Side-chain choices in a minibinder against an aminopeptidase

The target is an aminopeptidase from Gammaproteobacteria.

Target sequence: MALKKDKQKVLGEVFDEARVRSFLNVPARPDVNQDYDILEKAYRGMKAENFETFVNFFKEEGRDLNAKNPAGQTFLQVISEHKLAADYIDILKSAGAKY

Starting minibinder sequence: MSEISKKFVEFFKKILKAKKPKEIIEAYEEFKEDIKDLKDEEEIEELLELVREAVQKIVDLANKVEKKGGDDKLANLAFKVLYELFIIFEKKLN

All structures and outcomes here are computed rather than measured, with each effect judged by comparing predicted interfaces.

Problem 1. The starting minibinder is the first baseline, the best design so far, on which a mutation is made. Is predicted binding enhanced by phenylalanine in place of its Val59?

Solution. No, it is greatly diminished. Val59, on the binder's third helix, rests against the target's Phe23 and Val26. With phenylalanine, the binder cannot be placed on the target with confidence. A plausible inference is that this hydrophobic patch has room for a compact side chain but not for a ring.

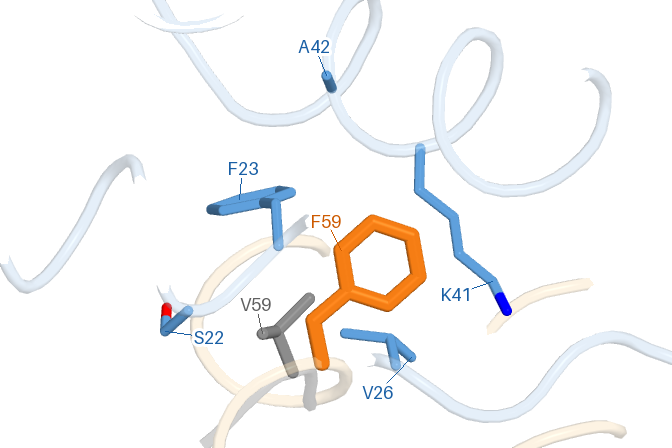
Phenylalanine (orange) in place of binder Val59 (gray), overlaid on the baseline pose, with target residues including Phe23, Val26 and Lys41 in blue. The close-ups each come from a single predicted structure, whose polar contacts are dashed; a bond that most other predictions lack is treated as absent in the text.

Problem 2. Would phenylalanine in place of Arg52 leave the binder binding any differently from the baseline?

Solution. Yes, it is predicted to bind far more weakly. Arg52, on the third helix, hydrogen-bonds to the target's Tyr88 and to the backbone of its Tyr43 and Met46, while lying along its Arg44 and Gly45. The mutant has no reliable pose. Phenylalanine lacks arginine's charge, flexibility and hydrogen-bond donors, any of which may matter here.

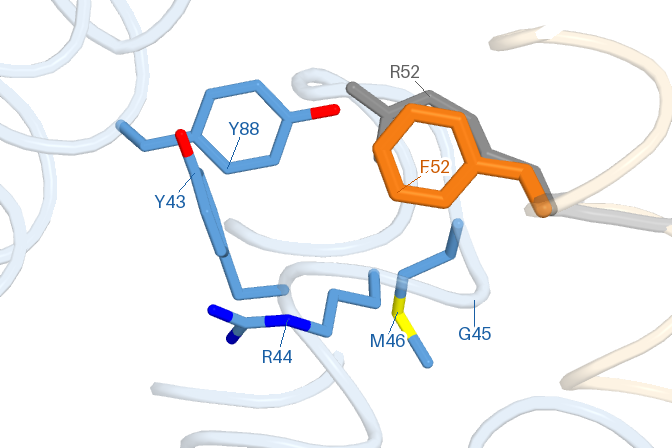
Phenylalanine in place of binder Arg52, overlaid on the baseline pose beside target Tyr43, Arg44, Gly45, Met46 and Tyr88.

Problem 3. What is the predicted binding consequence of aspartate in place of the binder's Ile87?

Solution. Improvement. The gain is large. Ile87, on the fourth helix, only grazes the target's Arg44, whereas aspartate forms a salt bridge with it and a hydrogen bond to target His82. Elsewhere, binder Arg52, Phe86 and Leu93 gain packing against target Tyr88, His82 and Lys83 respectively, while binder Glu90 loses its packing against target Leu84. A carboxylate probably suits these basic and polar neighbours better than a hydrocarbon does. This design becomes the baseline.

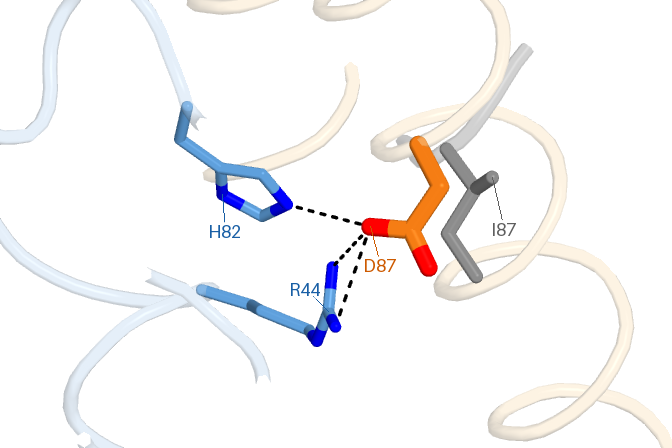
Aspartate in place of binder Ile87, with target Arg44 and His82.

Problem 4. Does proline in place of the binder's Asp87 weaken binding?

Solution. Yes, predicted binding falls sharply. The salt bridge to target Arg44 and the hydrogen bond to target His82 disappear, and proline makes no lasting contact of its own. Binder Phe79 and Phe86 also lose contact with target Val26 and Tyr43 respectively, and new contacts elsewhere do not compensate. Proline lacks a backbone amide hydrogen, so it may disturb the fourth helix as well as removing the charge. Asp87 stays.

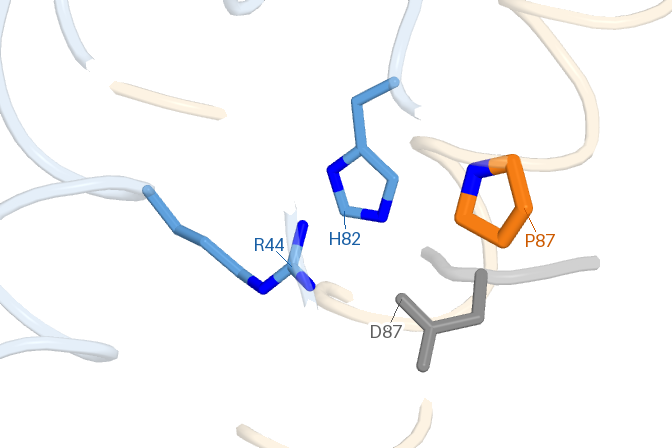
Proline in place of binder Asp87, with target Arg44 and His82.

Problem 5. Is the design with aspartate in place of its Arg52 a stronger binder?

Solution. No, it is predicted to be a much weaker one. Arginine reaches target Tyr88 and the backbone of target Tyr43 and Met46, but with aspartate no dependable arrangement of the complex emerges. Since phenylalanine also fares badly, charge reversal is unlikely to be the whole explanation. The site seems to favor a long, positive side chain.

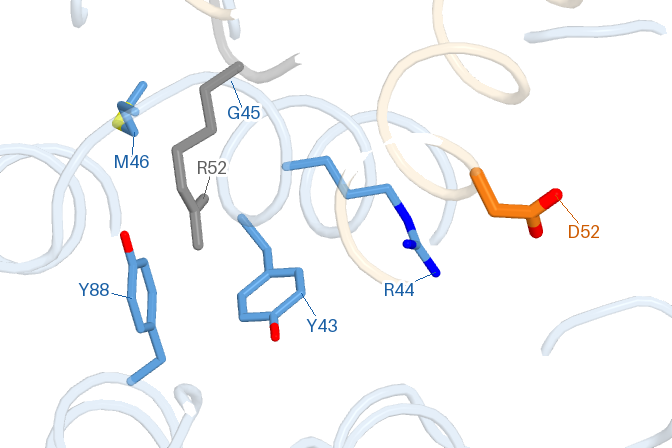
Aspartate in place of binder Arg52, overlaid on the baseline pose near target Tyr43, Arg44, Met46 and Tyr88.

Problem 6. Is binding to the target enhanced by leucine in place of the binder's Tyr83?

Solution. Yes, it is enhanced in the prediction. Tyr83, on the fourth helix, lies against target Arg29, Glu40 and Arg44. Leucine keeps the contacts with Glu40 and Arg44 and exchanges Arg29 for the target's Lys41. These charged residues have hydrocarbon stems, which leucine may fit more comfortably than a bulky ring does. The gain comes even though binder Asp87 loses its hydrogen bond to target His82 and binder Gln56 its packing against target Gly45. Leu83 joins Asp87 in the baseline.

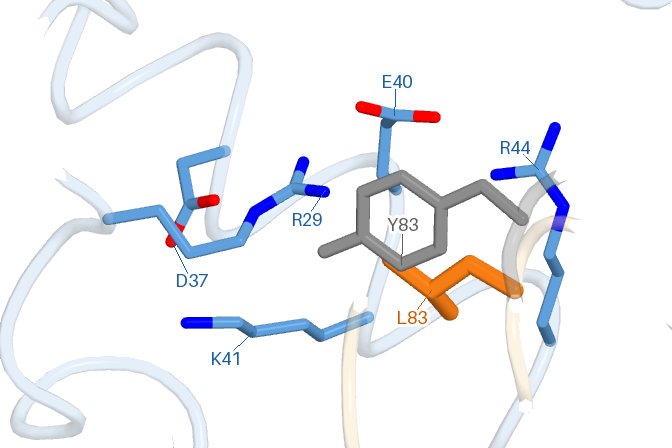
Leucine in place of binder Tyr83, with target Arg29, Glu40, Lys41 and Arg44.

Problem 7. Would tyrosine in place of Asn63 make the binder bind any differently from the baseline?

Solution. Yes, it is expected to bind more weakly. Asn63, on the third helix, hydrogen-bonds to the backbone of target Ser22 and touches target Val26. Tyrosine does neither and merely brushes target Asn25. The short amide probably has the reach for that backbone, whereas tyrosine holds its hydroxyl too far out.

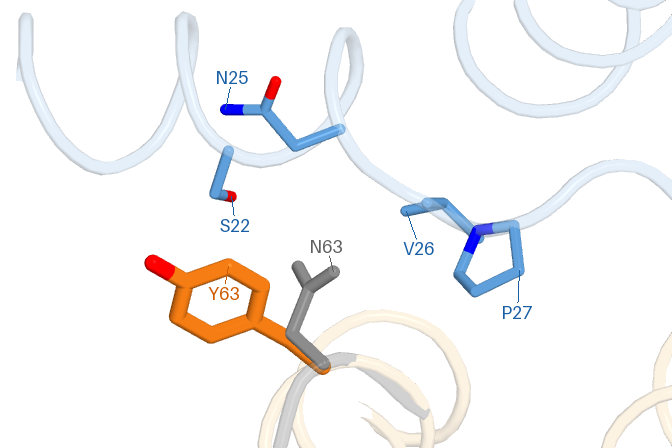
Tyrosine in place of binder Asn63, with target Ser22, Asn25, Val26 and Pro27.

Problem 8. What verdict describes the predicted effect on binding of lysine in place of the binder's Glu53?

Solution. None. Glu53, on the third helix, forms a salt bridge with target Lys9, and lysine finds no stable partner. Meanwhile binder Gln56 gains a hydrogen bond to target Arg19, and binder Arg52 loses its packing against target Tyr88. Either the salt bridge contributes little, as is common for exposed ion pairs, or the changes offset each other. The baseline keeps Glu53.

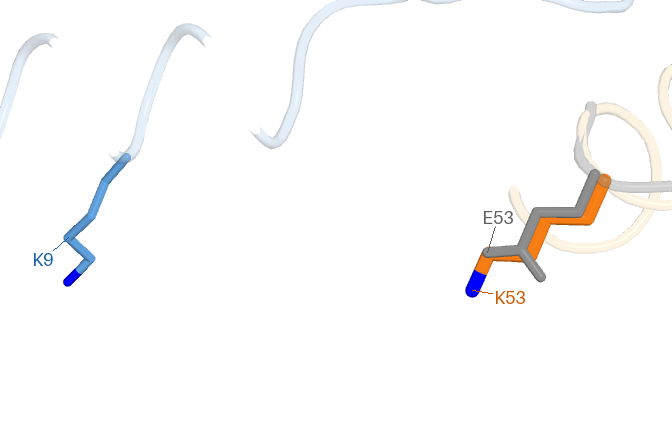
Lysine in place of binder Glu53, with target Lys9.

Problem 9. Does methionine in place of the binder's Val59 weaken binding?

Solution. Yes, the predicted loss is large. Methionine retains valine's contacts with target Phe23 and Val26 and also reaches target Lys41, so the contacts alone do not explain the result. Taken with phenylalanine at this position, it suggests a tight space where a larger side chain crowds the interface.

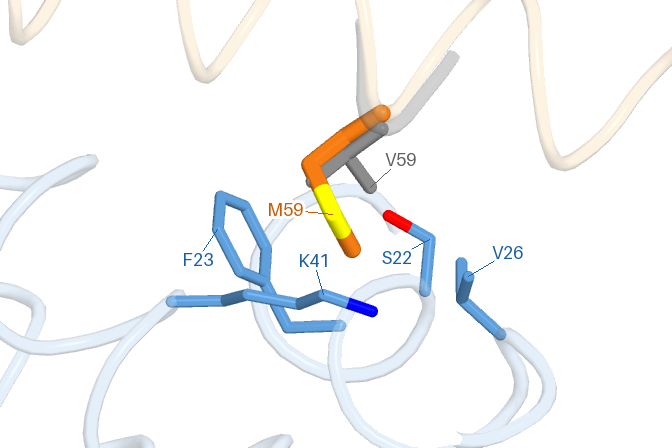
Methionine in place of binder Val59, with target Ser22, Phe23, Val26 and Lys41.

Problem 10. Is the design with proline in place of its Glu90 a stronger binder?

Solution. No, it is modelled as a weaker one. Glu90, near the end of the fourth helix, sits against target His82 and hydrogen-bonds to the backbone of target Lys83 and Leu84. Proline holds none of these contacts, and the binder shifts, with its Lys91 forming a backbone hydrogen bond to target Lys83 and its Arg52 losing packing against target Arg44 and Tyr88. Both the missing carboxylate and strain in the helix could contribute.

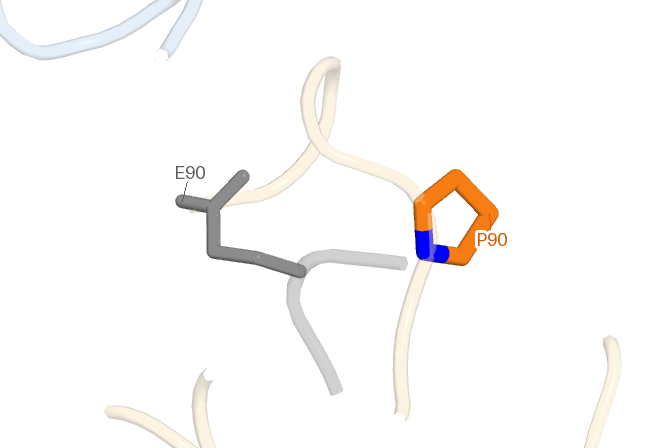
Proline in place of binder Glu90, with the baseline binder overlaid on the new pose.

Problem 11. Is binding enhanced by valine in place of the binder's Glu90?

Solution. No, computed binding is diminished. Valine touches target His82 and Leu84, but its side chain cannot make glutamate's hydrogen bonds to the target backbone. Binder Glu45 and Arg52 also lose some packing. Hydrophobic contact apparently does not replace the polar interactions at this position.

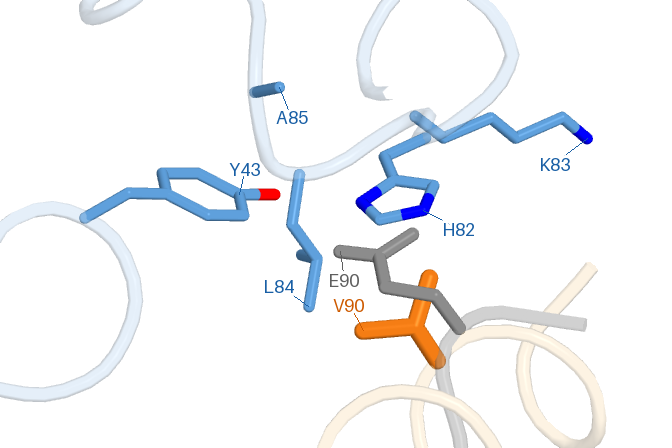
Valine in place of binder Glu90, with target His82, Lys83 and Leu84.

Problem 12. Would aspartate in place of Asn76 change how the binder binds relative to the baseline?

Solution. No, predicted binding is essentially the same. Either residue, on the fourth helix, leans against target Arg29. A negative charge beside an arginine might look attractive, but no salt bridge appears, and the similarly sized side chains seem interchangeable. Asn76 stays.

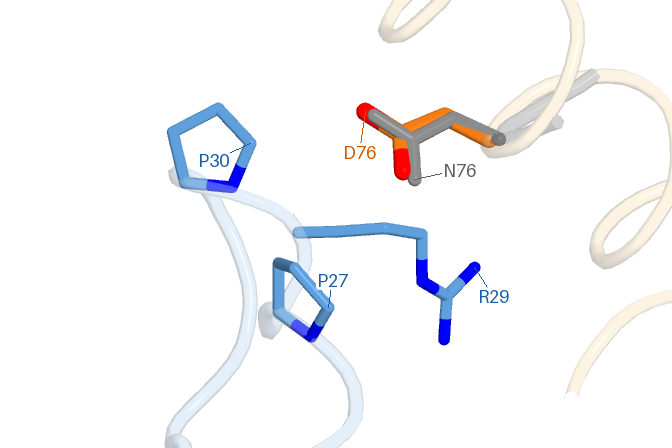
Aspartate in place of binder Asn76, with target Pro27, Arg29 and Pro30.

Problem 13. What is the predicted binding consequence of serine in place of the binder's Glu90?

Solution. Decline. Serine keeps the contact with target His82 but not the hydrogen bonds to the backbone of target Lys83 and Leu84, and packing elsewhere is both gained and lost. Its hydroxyl can form hydrogen bonds, but the side chain is probably too short to deliver them here.

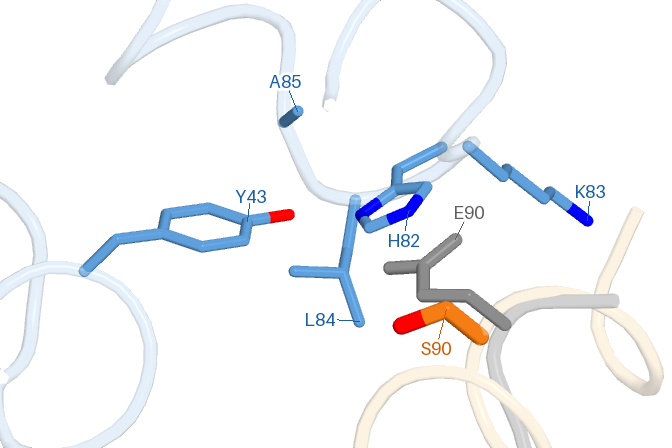
Serine in place of binder Glu90, with target His82, Lys83 and Leu84.

Problem 14. Does lysine in place of the binder's Glu90 weaken binding?

Solution. Yes, by a wide predicted margin. Lysine still touches target His82 and hydrogen-bonds to the backbone of target Lys83, but the bond to target Leu84 is gone. Binder Arg52, Phe86 and Leu93 also lose packing against target Tyr88, His82 and Leu84 respectively. The drop is larger than with proline, valine or serine, which suggests an added penalty for positive charge near the target's Lys83 and Arg44. Glu90 stays.

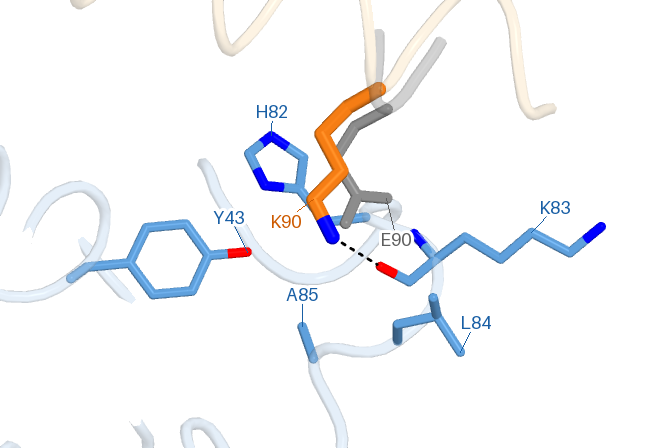
Lysine in place of binder Glu90, with target His82, Lys83 and Leu84.

Problem 15. With Leu83 now in the baseline, does aspartate in place of its Arg52 give a stronger binder?

Solution. No, it again gives a far weaker one in the prediction. The baseline's arginine still bonds to target Tyr88 and the backbone of target Tyr43 and Met46, while the mutant's position on the target is uncertain. The mutation at binder position 83 evidently does not make a short, acidic residue acceptable here.

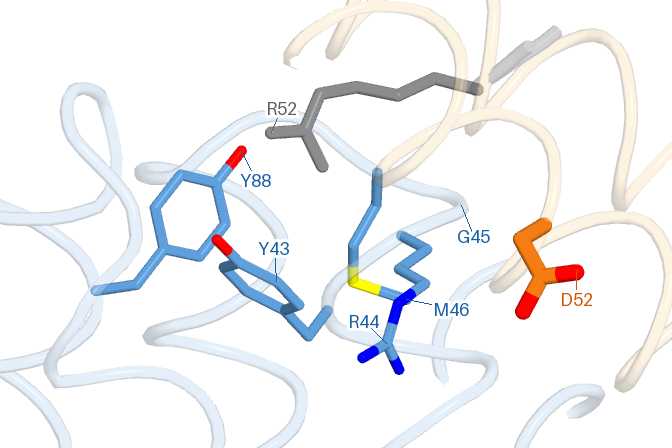
Aspartate in place of binder Arg52, overlaid on the baseline pose beside target Tyr43, Gly45, Met46 and Tyr88.

Problem 16. Is binding to the target enhanced by alanine in place of the binder's Phe86?

Solution. Yes, predicted binding is enhanced. Phe86, on the fourth helix, contacts target Tyr43, Arg44 and His82, and alanine keeps only Arg44. Binder Arg52 gives up its hydrogen bonds to target Tyr43, Met46 and Tyr88 and gains packing against target Met46 and Lys47, while binder Asp87 comes close to the like-charged target Glu40. These contacts do not readily explain the gain, although removing the ring may let the surfaces settle differently, and alanine is well suited to helices. Ala86 is carried into the baseline.

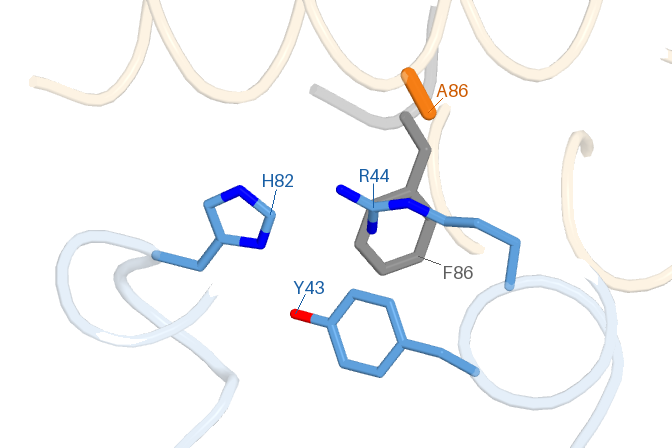
Alanine in place of binder Phe86, with target Tyr43, Arg44 and His82.

Problem 17. Would lysine in place of Glu53 leave the binder binding any differently from this new baseline?

Solution. No, essentially no difference is predicted. Glu53 now only skims target Gln8, and lysine has no persistent contact. Binder Arg52 gains a salt bridge with target Glu13 without an evident benefit. As before, the charge at position 53 seems to matter little, and the mutation is not kept.

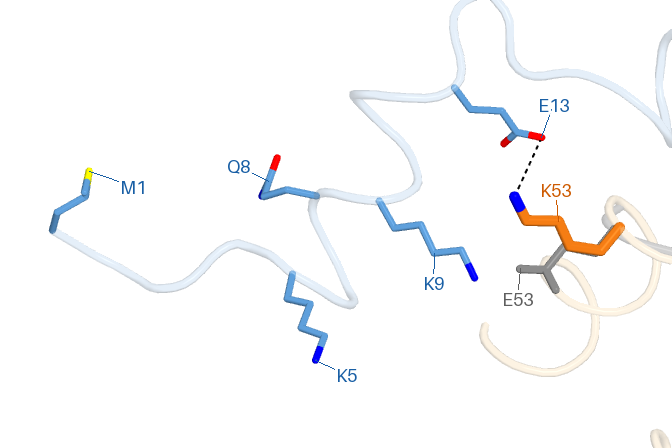
Lysine in place of binder Glu53, with target Gln8, Lys9 and Glu13.

Problem 18. What verdict describes the predicted effect on binding of phenylalanine in place of the binder's Leu50?

Solution. None. Neither side chain at this third-helix position stays in contact with the target, which probably explains why exchanging one hydrophobic residue for another changes so little. The baseline keeps Leu50.

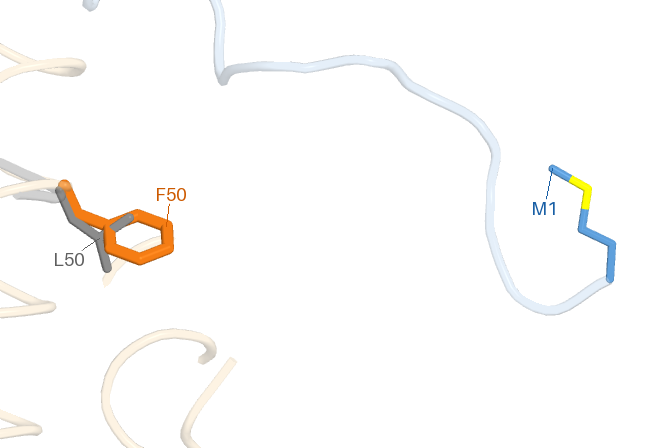
Phenylalanine in place of binder Leu50, with target Met1.

The best design overall carries leucine in place of Tyr83, alanine in place of Phe86 and aspartate in place of Ile87. Its interface is modelled with confidence, and it is predicted to bind far better than the starting minibinder.

Best design sequence: MSEISKKFVEFFKKILKAKKPKEIIEAYEEFKEDIKDLKDEEEIEELLELVREAVQKIVDLANKVEKKGGDDKLANLAFKVLLELADIFEKKLN

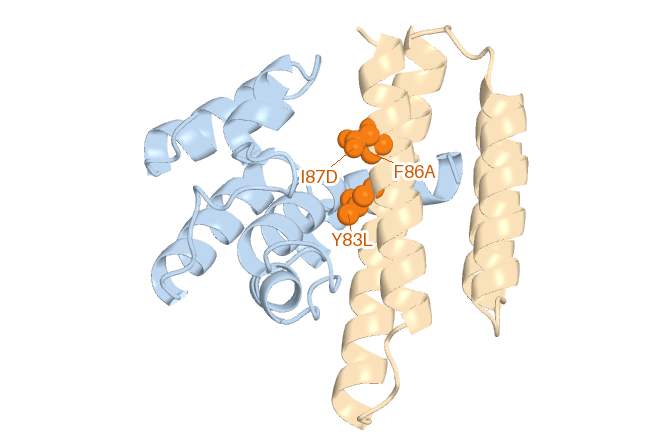
The whole final complex, with the target in pale blue, the binder in pale orange and the mutated binder side chains Leu83, Ala86 and Asp87 as orange spheres.

The predictions favor a binder whose third and fourth helices cover the target around Arg44 and Gly45, extending to its Phe23 and Val26 on one side and its His82 to Leu84 on the other. On the binder's third helix, they favor a long, positive arginine at 52, a compact valine at 59 against the hydrophobic patch, and an asparagine at 63 that reaches the backbone of target Ser22. Binder Asp60 also pairs with target Arg19, and binder Phe79 on the fourth helix rests against target Val26 and Lys41, but no mutation tests either.

On the fourth helix, the predictions favor leucine at 83 and alanine at 86 over the larger aromatic residues, with aspartate at 87 and glutamate at 90. The acidic residues are best read as a match to a basic region of the target, because their partners change. In the best design, binder Glu90 holds the salt bridge to target Arg44, while binder Asp87 lies near target Glu40.

The predictions argue against an aromatic or acidic residue at binder position 52, extra bulk at 59 or 63, proline at 87 or 90, and losing the carboxylate at 90, especially to a positive charge. Positions 50, 53 and 76 tolerate the mutations tried, with no predicted gain.